Designing a minibinder against NolR

The target is the bacterial nodulation repressor NolR: MYEITPEQNEFAEAAANFLSAMANPKRLLILSSLMETEMPVGALAMRVGLSQSALSQHLSKLRAQNLVSTRRDAQTIYYSTSSEAVAKVLHTITDIFGEGLPHGRQKTAAETAGLRAAKA

The starting binder is: MSELEKELKDEFLDFLEEEEEEYGEIARNFRILAAEKPLDEEGFKAFSKDAKELIKNVGEENEELAKKYEKVFKIVEKKYLELLKELEENQ

Predicted complex (target, then binder):
Amino acid sequence: MYEITPEQNEFAEAAANFLSAMANPKRLLILSSLMETEMPVGALAMRVGLSQSALSQHLSKLRAQNLVSTRRDAQTIYYSTSSEAVAKVLHTITDIFGEGLPHGRQKTAAETAGLRAAKA
Amino acid sequence: MSELEKELKDEFLDFLEEEEEEYGEIARNFRILAAEKPLDEEGFKAFSKDAKELIKNVGEENEELAKKYEKVFKIVEKKYLELLKELEENQ
Repeated sequence: MYEITPEQNEFAEAAANFLSAMANPKRLLILSSLMETEMPVGALAMRVGLSQSALSQHLSKLRAQNLVSTRRDAQTIYYSTSSEAVAKVLHTITDIFGEGLPHGRQKTAAETAGLRAAKA
Repeated sequence: MSELEKELKDEFLDFLEEEEEEYGEIARNFRILAAEKPLDEEGFKAFSKDAKELIKNVGEENEELAKKYEKVFKIVEKKYLELLKELEENQ
């Protein structure tokens, strides 16, 4: 028997920080919504039923783990996510608990290719 | 929104983006609260209300961080009021 290495401790800490960023009902809904499409911050607040103050705090926690991105267009701030890790976790949640989130499943490569071909 | 109001609103958002260089997430969170609100007295009241709620929520988890939010809020509030005064003086 041998002790946990410093590298194993670092890995566990990073994984726990990632999971902690997602471990909230509203943050799951935020991420699921952003997996569907980029959204203005006002629209996102209305969709998930949050004040802008509460949304801002949740988005800050997601940004700290690089799970969301922003861009500004004039007076509108848009949020997006392209995190494959988020997609994998949301897919796993759907597998465990069933359908309940907006686009909670990780899309397969075939599903992604098919969707893009249909839009082209 | 009038042309001047749009220009001053853009100046306010640019100011907040510049403050992100020093204050990071704190300034960015205030920029989120300011976005999509008009630069007028009603927009200021809404922004101020949201900012104070944010500071309270932060303080429930981390009082020390909330004090940093309060410091940055005073800077941001001062700029907002300066721009409101400029808008009113040019009507």

All structures and changes in binding described here are computed predictions, and none has been confirmed by measurement.

The first variant is E53D/E61R. Binder E53 rests against target S53, and binder E61 forms a salt bridge with target K61. Is this a help, a hindrance or neither for binding? A hindrance, by prediction, and no reliable complex emerges. Arginine would face K61 with a like charge, a plausible cause, though the shorter side chain at 53 may also contribute.

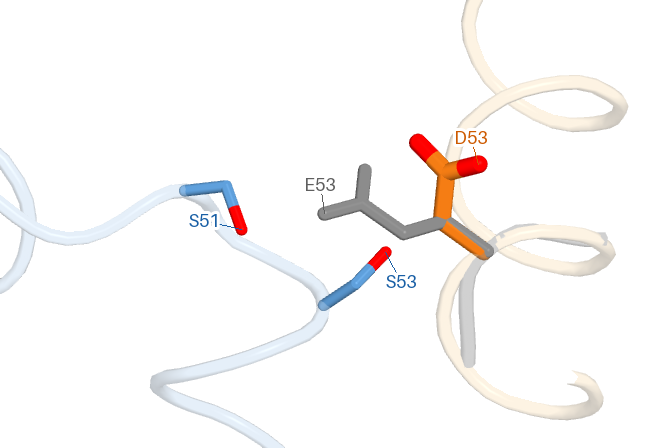
E53D near target S51 and S53, with the variant laid onto the earlier pose; old side chains are gray, new ones orange and target residues blue. Only one of the repeated predictions is pictured each time, with dashes for its possible hydrogen bonds; some don't hold up in repeat predictions, and the text doesn't count them.

In the binder's second helix, E25 hydrogen-bonds to target S60 and pairs with target R63. Is E25M deleterious? Yes, predicted binding is weaker, and the binder's placement becomes uncertain. Methionine has no charge to offer the arginine and is a poor partner for the serine hydroxyl, which probably explains the loss.

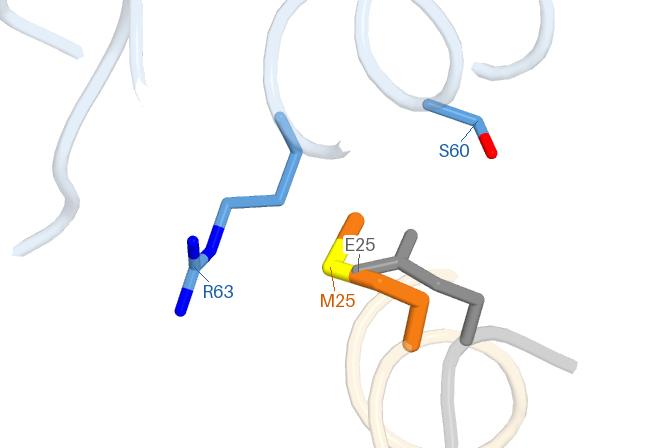
E25M beside target S60 and R63.

Further along that helix, I32 packs against target V41, S56 and Y79. Would I32E be preferred over the starting design? Yes, it is predicted to bind better, and it becomes the best design so far. E32 forms a salt bridge with target R63, hydrogen-bonds to Y79 and lies against I77 and Y79. Glutamate probably suits this partly polar pocket because its stem can pack while its tip reaches charged and polar partners.

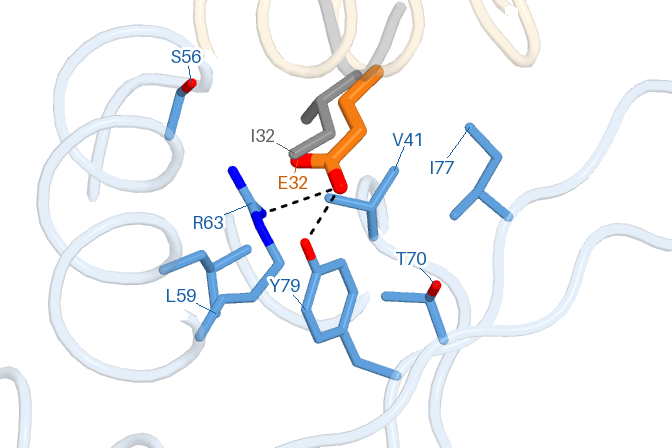
I32E among target V41, S56, R63, I77 and Y79.

With E32 in place, binder E25 keeps its salt bridge to target R63 but no longer bonds to S60. What is your verdict on E25D? A predicted help, and it joins I32E in the best design so far. D25 engages both S60 and R63, suggesting that the shorter side chain holds the same charge in a better position.

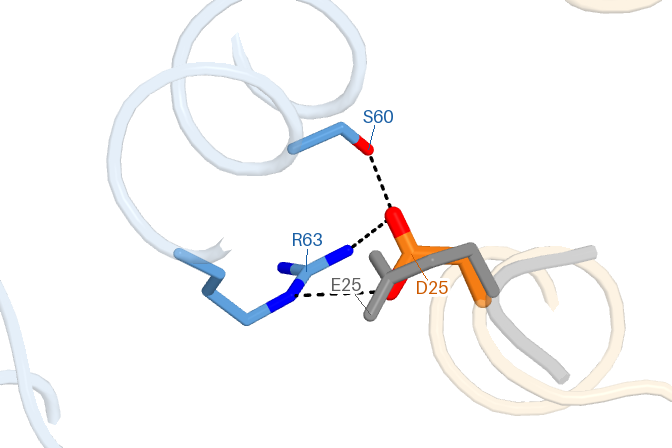
E25D beside target S60 and R63.

Does D25T, which changes that partner of target S60 and R63, harm binding? Yes, the predicted loss is large, with no dependable pose. Threonine is small and can hydrogen-bond, but it is neutral and less comfortable in a helix. Together with the methionine result, this points to a need for negative charge here.

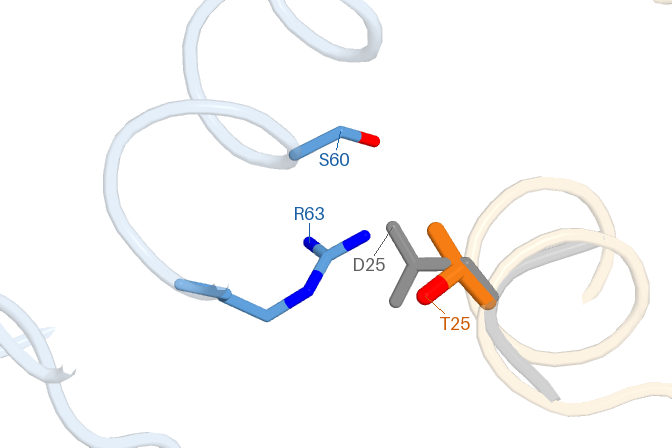
D25T near target S60 and R63, with the variant laid onto the earlier pose.

D25L/L33M/E53D alters the same aspartate, along with binder L33, which touches target Q52, and binder E53, which now hydrogen-bonds to target S51 while resting on S53. Would it beat the best design so far? No, it is expected to bind far worse, and it finds no convincing position. Losing the charge at 25 could be enough, although the three effects cannot be separated.

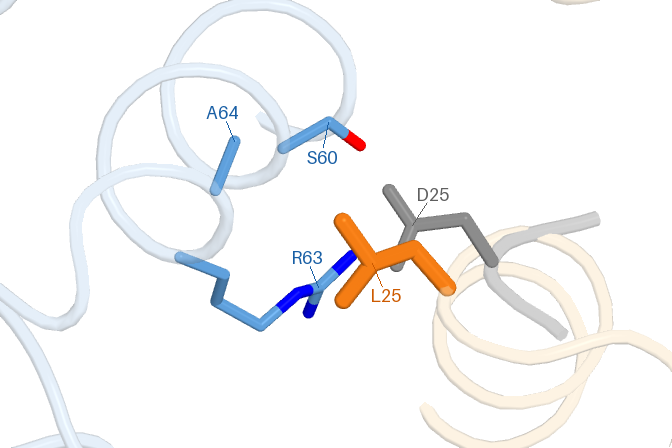
D25L near target S60, R63 and A64.

L33S/E36F/E53T changes those contacts with target Q52, S51 and S53, plus E36 in the binder's loop. E36 hydrogen-bonds to the backbone of target G42, pairs backbone to backbone with Q75 and lies against T76. Help, hindrance or neither? A major hindrance in the prediction, which leaves the complex unresolved. Phenylalanine cannot replace the side-chain bond to G42, and the smaller residues may lose packing, so there are several suspects.

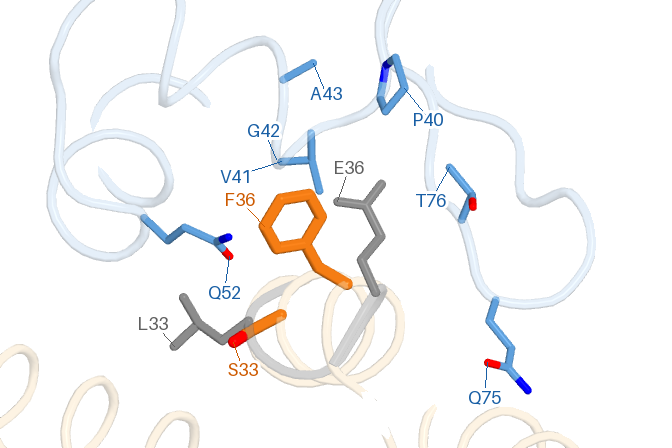
E36F and L33S near target G42, Q52, Q75 and T76, with the variant laid onto the earlier pose.

In the binder's first helix, L13 lies against target R72 and Q75, while E32 in the second engages R63, I77 and Y79. Is L13N/E32M deleterious? Yes, severely so by computation, and no trustworthy arrangement appears. Methionine gives up the salt bridge and hydrogen bond at 32, and asparagine offers less greasy surface at 13. Either could matter.

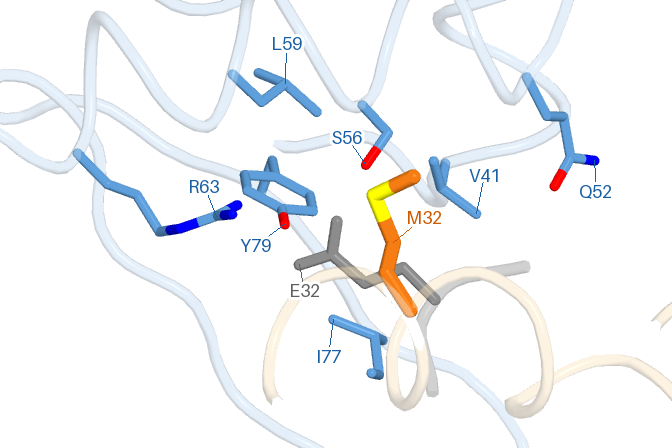
E32M among target V41, S56, R63, I77 and Y79.

Binder K9 leans on target Q75, R31 leans on target I77, and E36 holds G42, Q75 and T76. Would you choose K9E/R31M/E36F over the best design so far? The prediction strongly favors the existing design, and cannot place the variant with confidence. E36F has now appeared in two poor variants, which casts suspicion on it without isolating it.

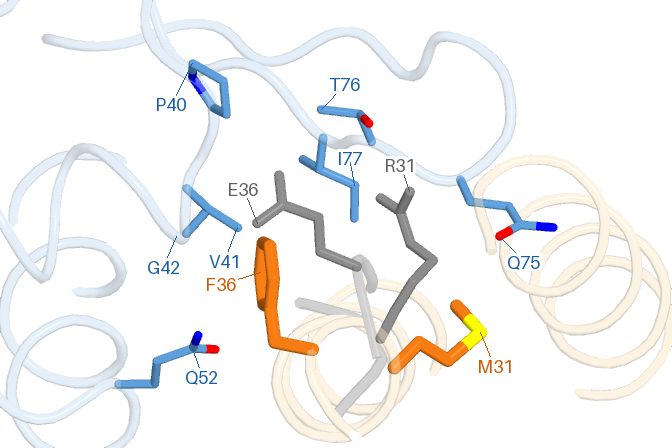
E36F and R31M near target G42, Q75, T76 and I77, with the variant laid onto the earlier pose.

A35, in the binder's loop, sits against target I77. How would you judge A35L? It is a large predicted hindrance, with no settled binding mode. A bigger hydrophobic group might seem a natural partner for isoleucine, but the loop probably lies too close to the target to make room.

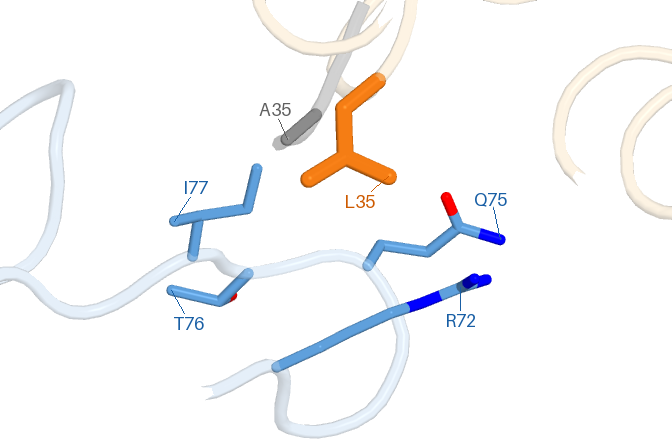
A35L near target R72, Q75, T76 and I77.

Nearby, binder K37 hydrogen-bonds to target Q52. Does K37E weaken binding? Yes, according to the prediction. E37 makes no lasting contact, and its neighbor E36 shifts toward target Q52, losing its backbone bond to Q75 and its packing on T76. Binder D10 gains a hydrogen bond to Q75, apparently too little compensation. Adjacent negative charges may unsettle the loop.

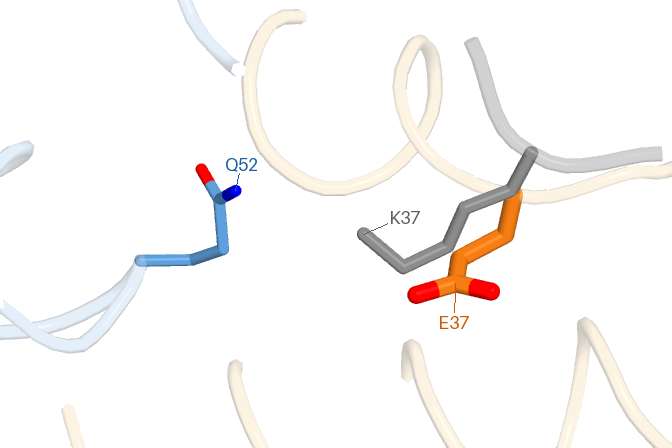
K37E beside target Q52.

Binder L13 touches target R72 and Q75. Would L13M be preferred? No, the two designs are predicted to bind about equally, so leucine stays. M13 keeps the contact with R72 and loses that with Q75, suggesting that a similarly sized hydrophobic residue can do the essential job.

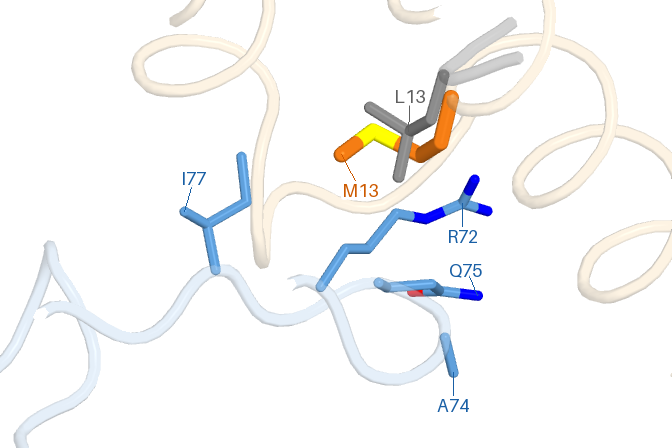
L13M near target R72, A74, Q75 and I77.

K9N/L13W/A35F changes the binder residues lying against target Q75, R72 and I77. Does it help, hinder or do neither? It hinders greatly in the model, and no credible complex forms. Phenylalanine at 35 fits the crowding suspected with leucine, though tryptophan at 13 or the change at 9 may add to the damage.

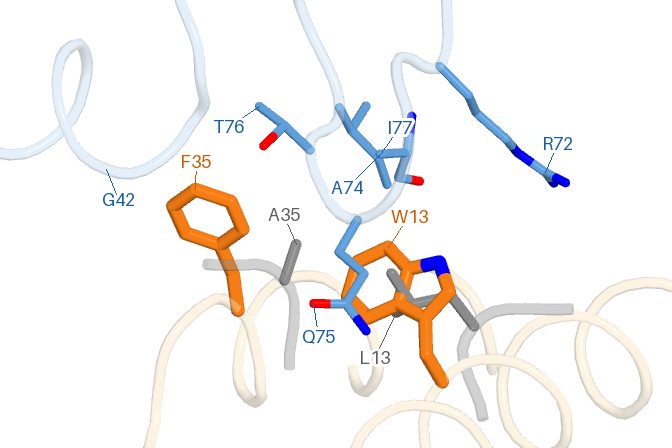
A35F and L13W near target R72, Q75, T76 and I77.

K9G/E36D/A66G removes the side chain touching target Q75, shortens the one reaching target G42, and alters a fourth-helix residue with no steady target contact. Is it deleterious? Yes, computed binding falls sharply and the pose is uncertain. Aspartate may be too short to reach G42, and glycines can loosen helices, but the cause remains open.

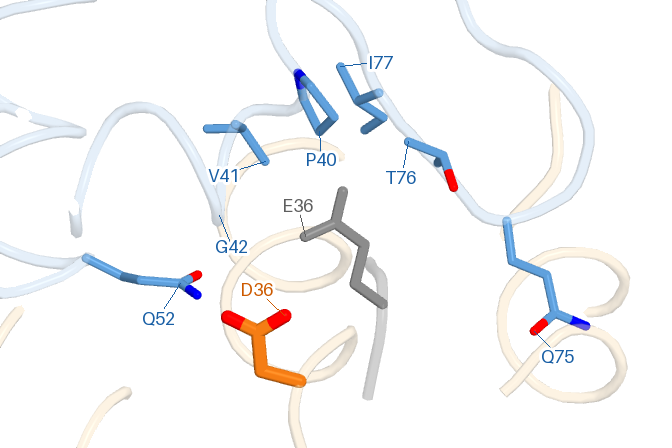
E36D near target G42, Q75 and T76, with the variant laid onto the earlier pose.

Binder D10 forms a salt bridge with target R72, and A35 rests on target I77. Would D10K/A35I outperform the best design so far? No, it is predicted to bind far worse. Both new residues only graze target Q75. Binder K9 loses its contact with Q75, L13 with R72 and D25 with S60, while binder E17 settles against R72 and R31 comes near that like charge. Repulsion at 10 and crowding at 35 may together displace the binder.

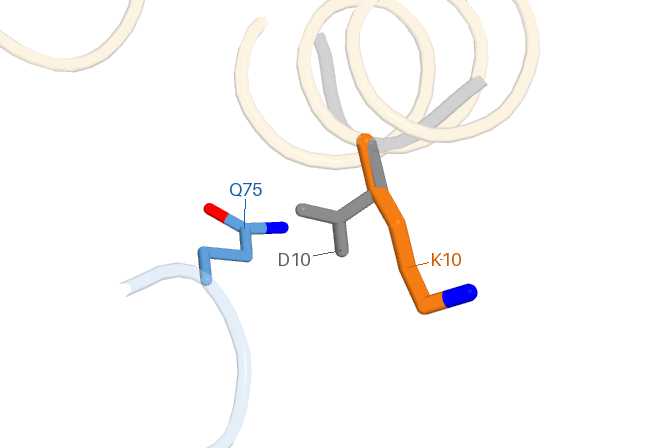
D10K near target Q75, with the old binder laid onto the new pose.

Binder K9 touches target Q75, while binder R28 hydrogen-bonds to target T70 and lies against the similarly charged R63. What is your verdict on K9G/R28M? A predicted help, and both mutations enter the best design so far. G9 hydrogen-bonds to Q75 through its backbone, and M28 packs against R63 and T70. Binder D10 gains a bond to Q75, and E32 gains one to S56 while leaving I77. Relief of repulsion at R63 is an appealing explanation, although neither mutation was tried alone.

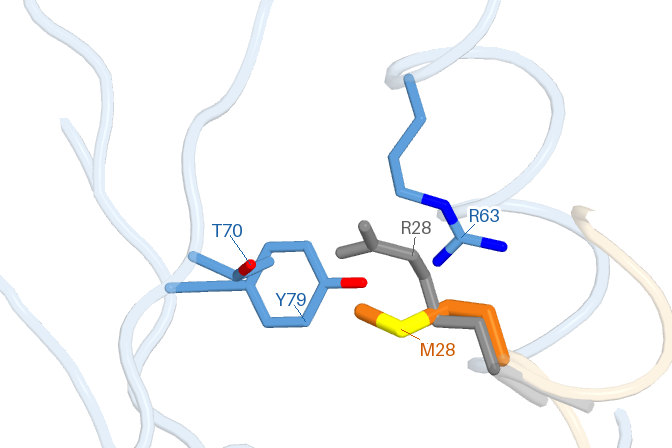
R28M among target R63, T70 and Y79.

Binder D14 pairs with target R72, E36 holds G42, Q75 and T76, and K37 now only brushes Q52 and Q75. Is D14E/E36I/K37A harmful? Yes, the expected loss is large, and the binder has no reliable placement. Isoleucine cannot make the side-chain bond to G42. Every variant replacing E36 has fared badly, though always with other mutations present.

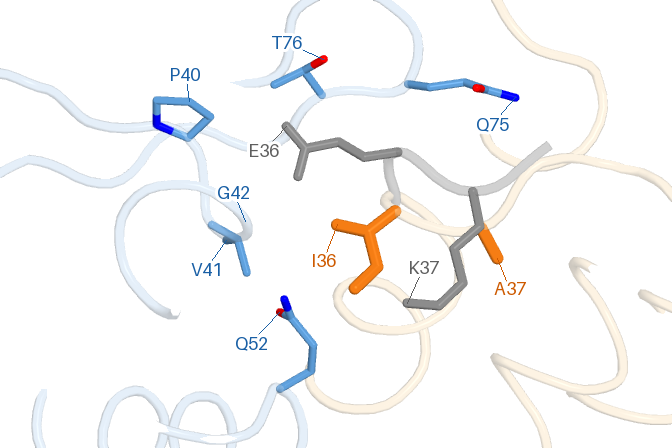
E36I and K37A near target G42, Q52, Q75 and T76.

Binder D10 has a salt bridge and a backbone hydrogen bond to target R72 and also bonds to Q75, while R31 and A35 rest on target I77. Would D10N/R31M/A35S be preferred? Yes, it is predicted to bind better, and all three mutations are kept. N10 gives up the salt bridge but retains the backbone bond, touches target A74 and bonds to the backbone of Q75. M31 and S35 both pack on I77, and S35 also bonds to its backbone. Elsewhere, binder G9 loses its bond to Q75, N29 loses its bond to R63 and rearranges against S56, and E32 gains contact with V41. Serine plausibly adds a hydrogen bond where larger residues would not fit, but no single mutation can take the credit.

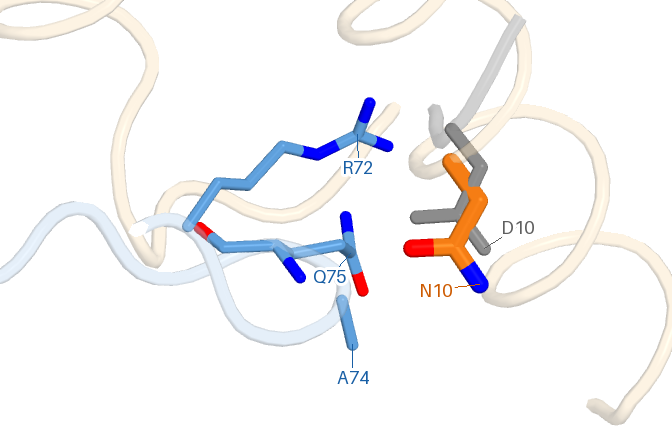
D10N beside target R72, A74 and Q75.

This is the best design overall. It carries K9G/D10N/E25D/R28M/R31M/I32E/A35S and is predicted to bind far better than the starting design, with a confidently modelled interface: MSELEKELGNEFLDFLEEEEEEYGDIAMNFMELASEKPLDEEGFKAFSKDAKELIKNVGEENEELAKKYEKVFKIVEKKYLELLKELEENQ

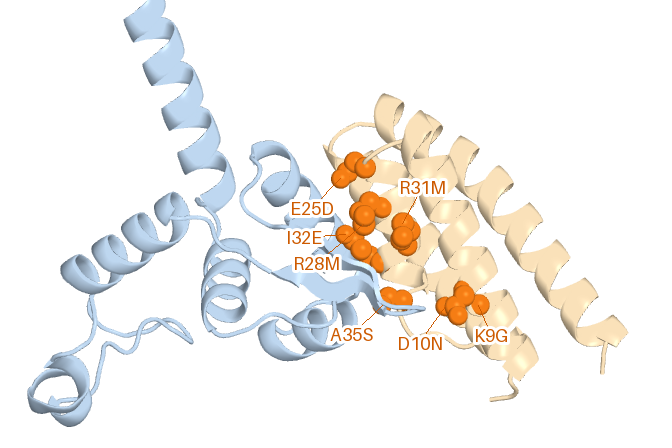
The final complex, with the target pale blue, the binder pale orange and side chains that differ from the start as orange spheres.

The predictions favor negative charge around target R63. The clearest evidence is for aspartate at binder position 25, which also reaches S60, and glutamate at 32, which also bonds to S56 and Y79. Neutral replacements at 25 fare poorly. Methionine at 28 and 31 offers uncharged packing against R63, T70 and I77, although each arrived with other mutations.

Around target R72 and Q75, the favored design keeps acidic D14 and E17, a neutral hydrogen-bonding residue at 10, and leucine at 13, where methionine does about as well. Its loop has a small residue at 35 against I77, glutamate at 36 against Q75 and T76, and lysine at 37. Binder L33 touches target Q52, while the third helix covers S51, S53 and Q57 and pairs E61 with K61. The predictions argue against bulk at 35 and an acid at 37 and, less directly, against replacing E36 or placing positive charges opposite the target's R63, R72 and K61.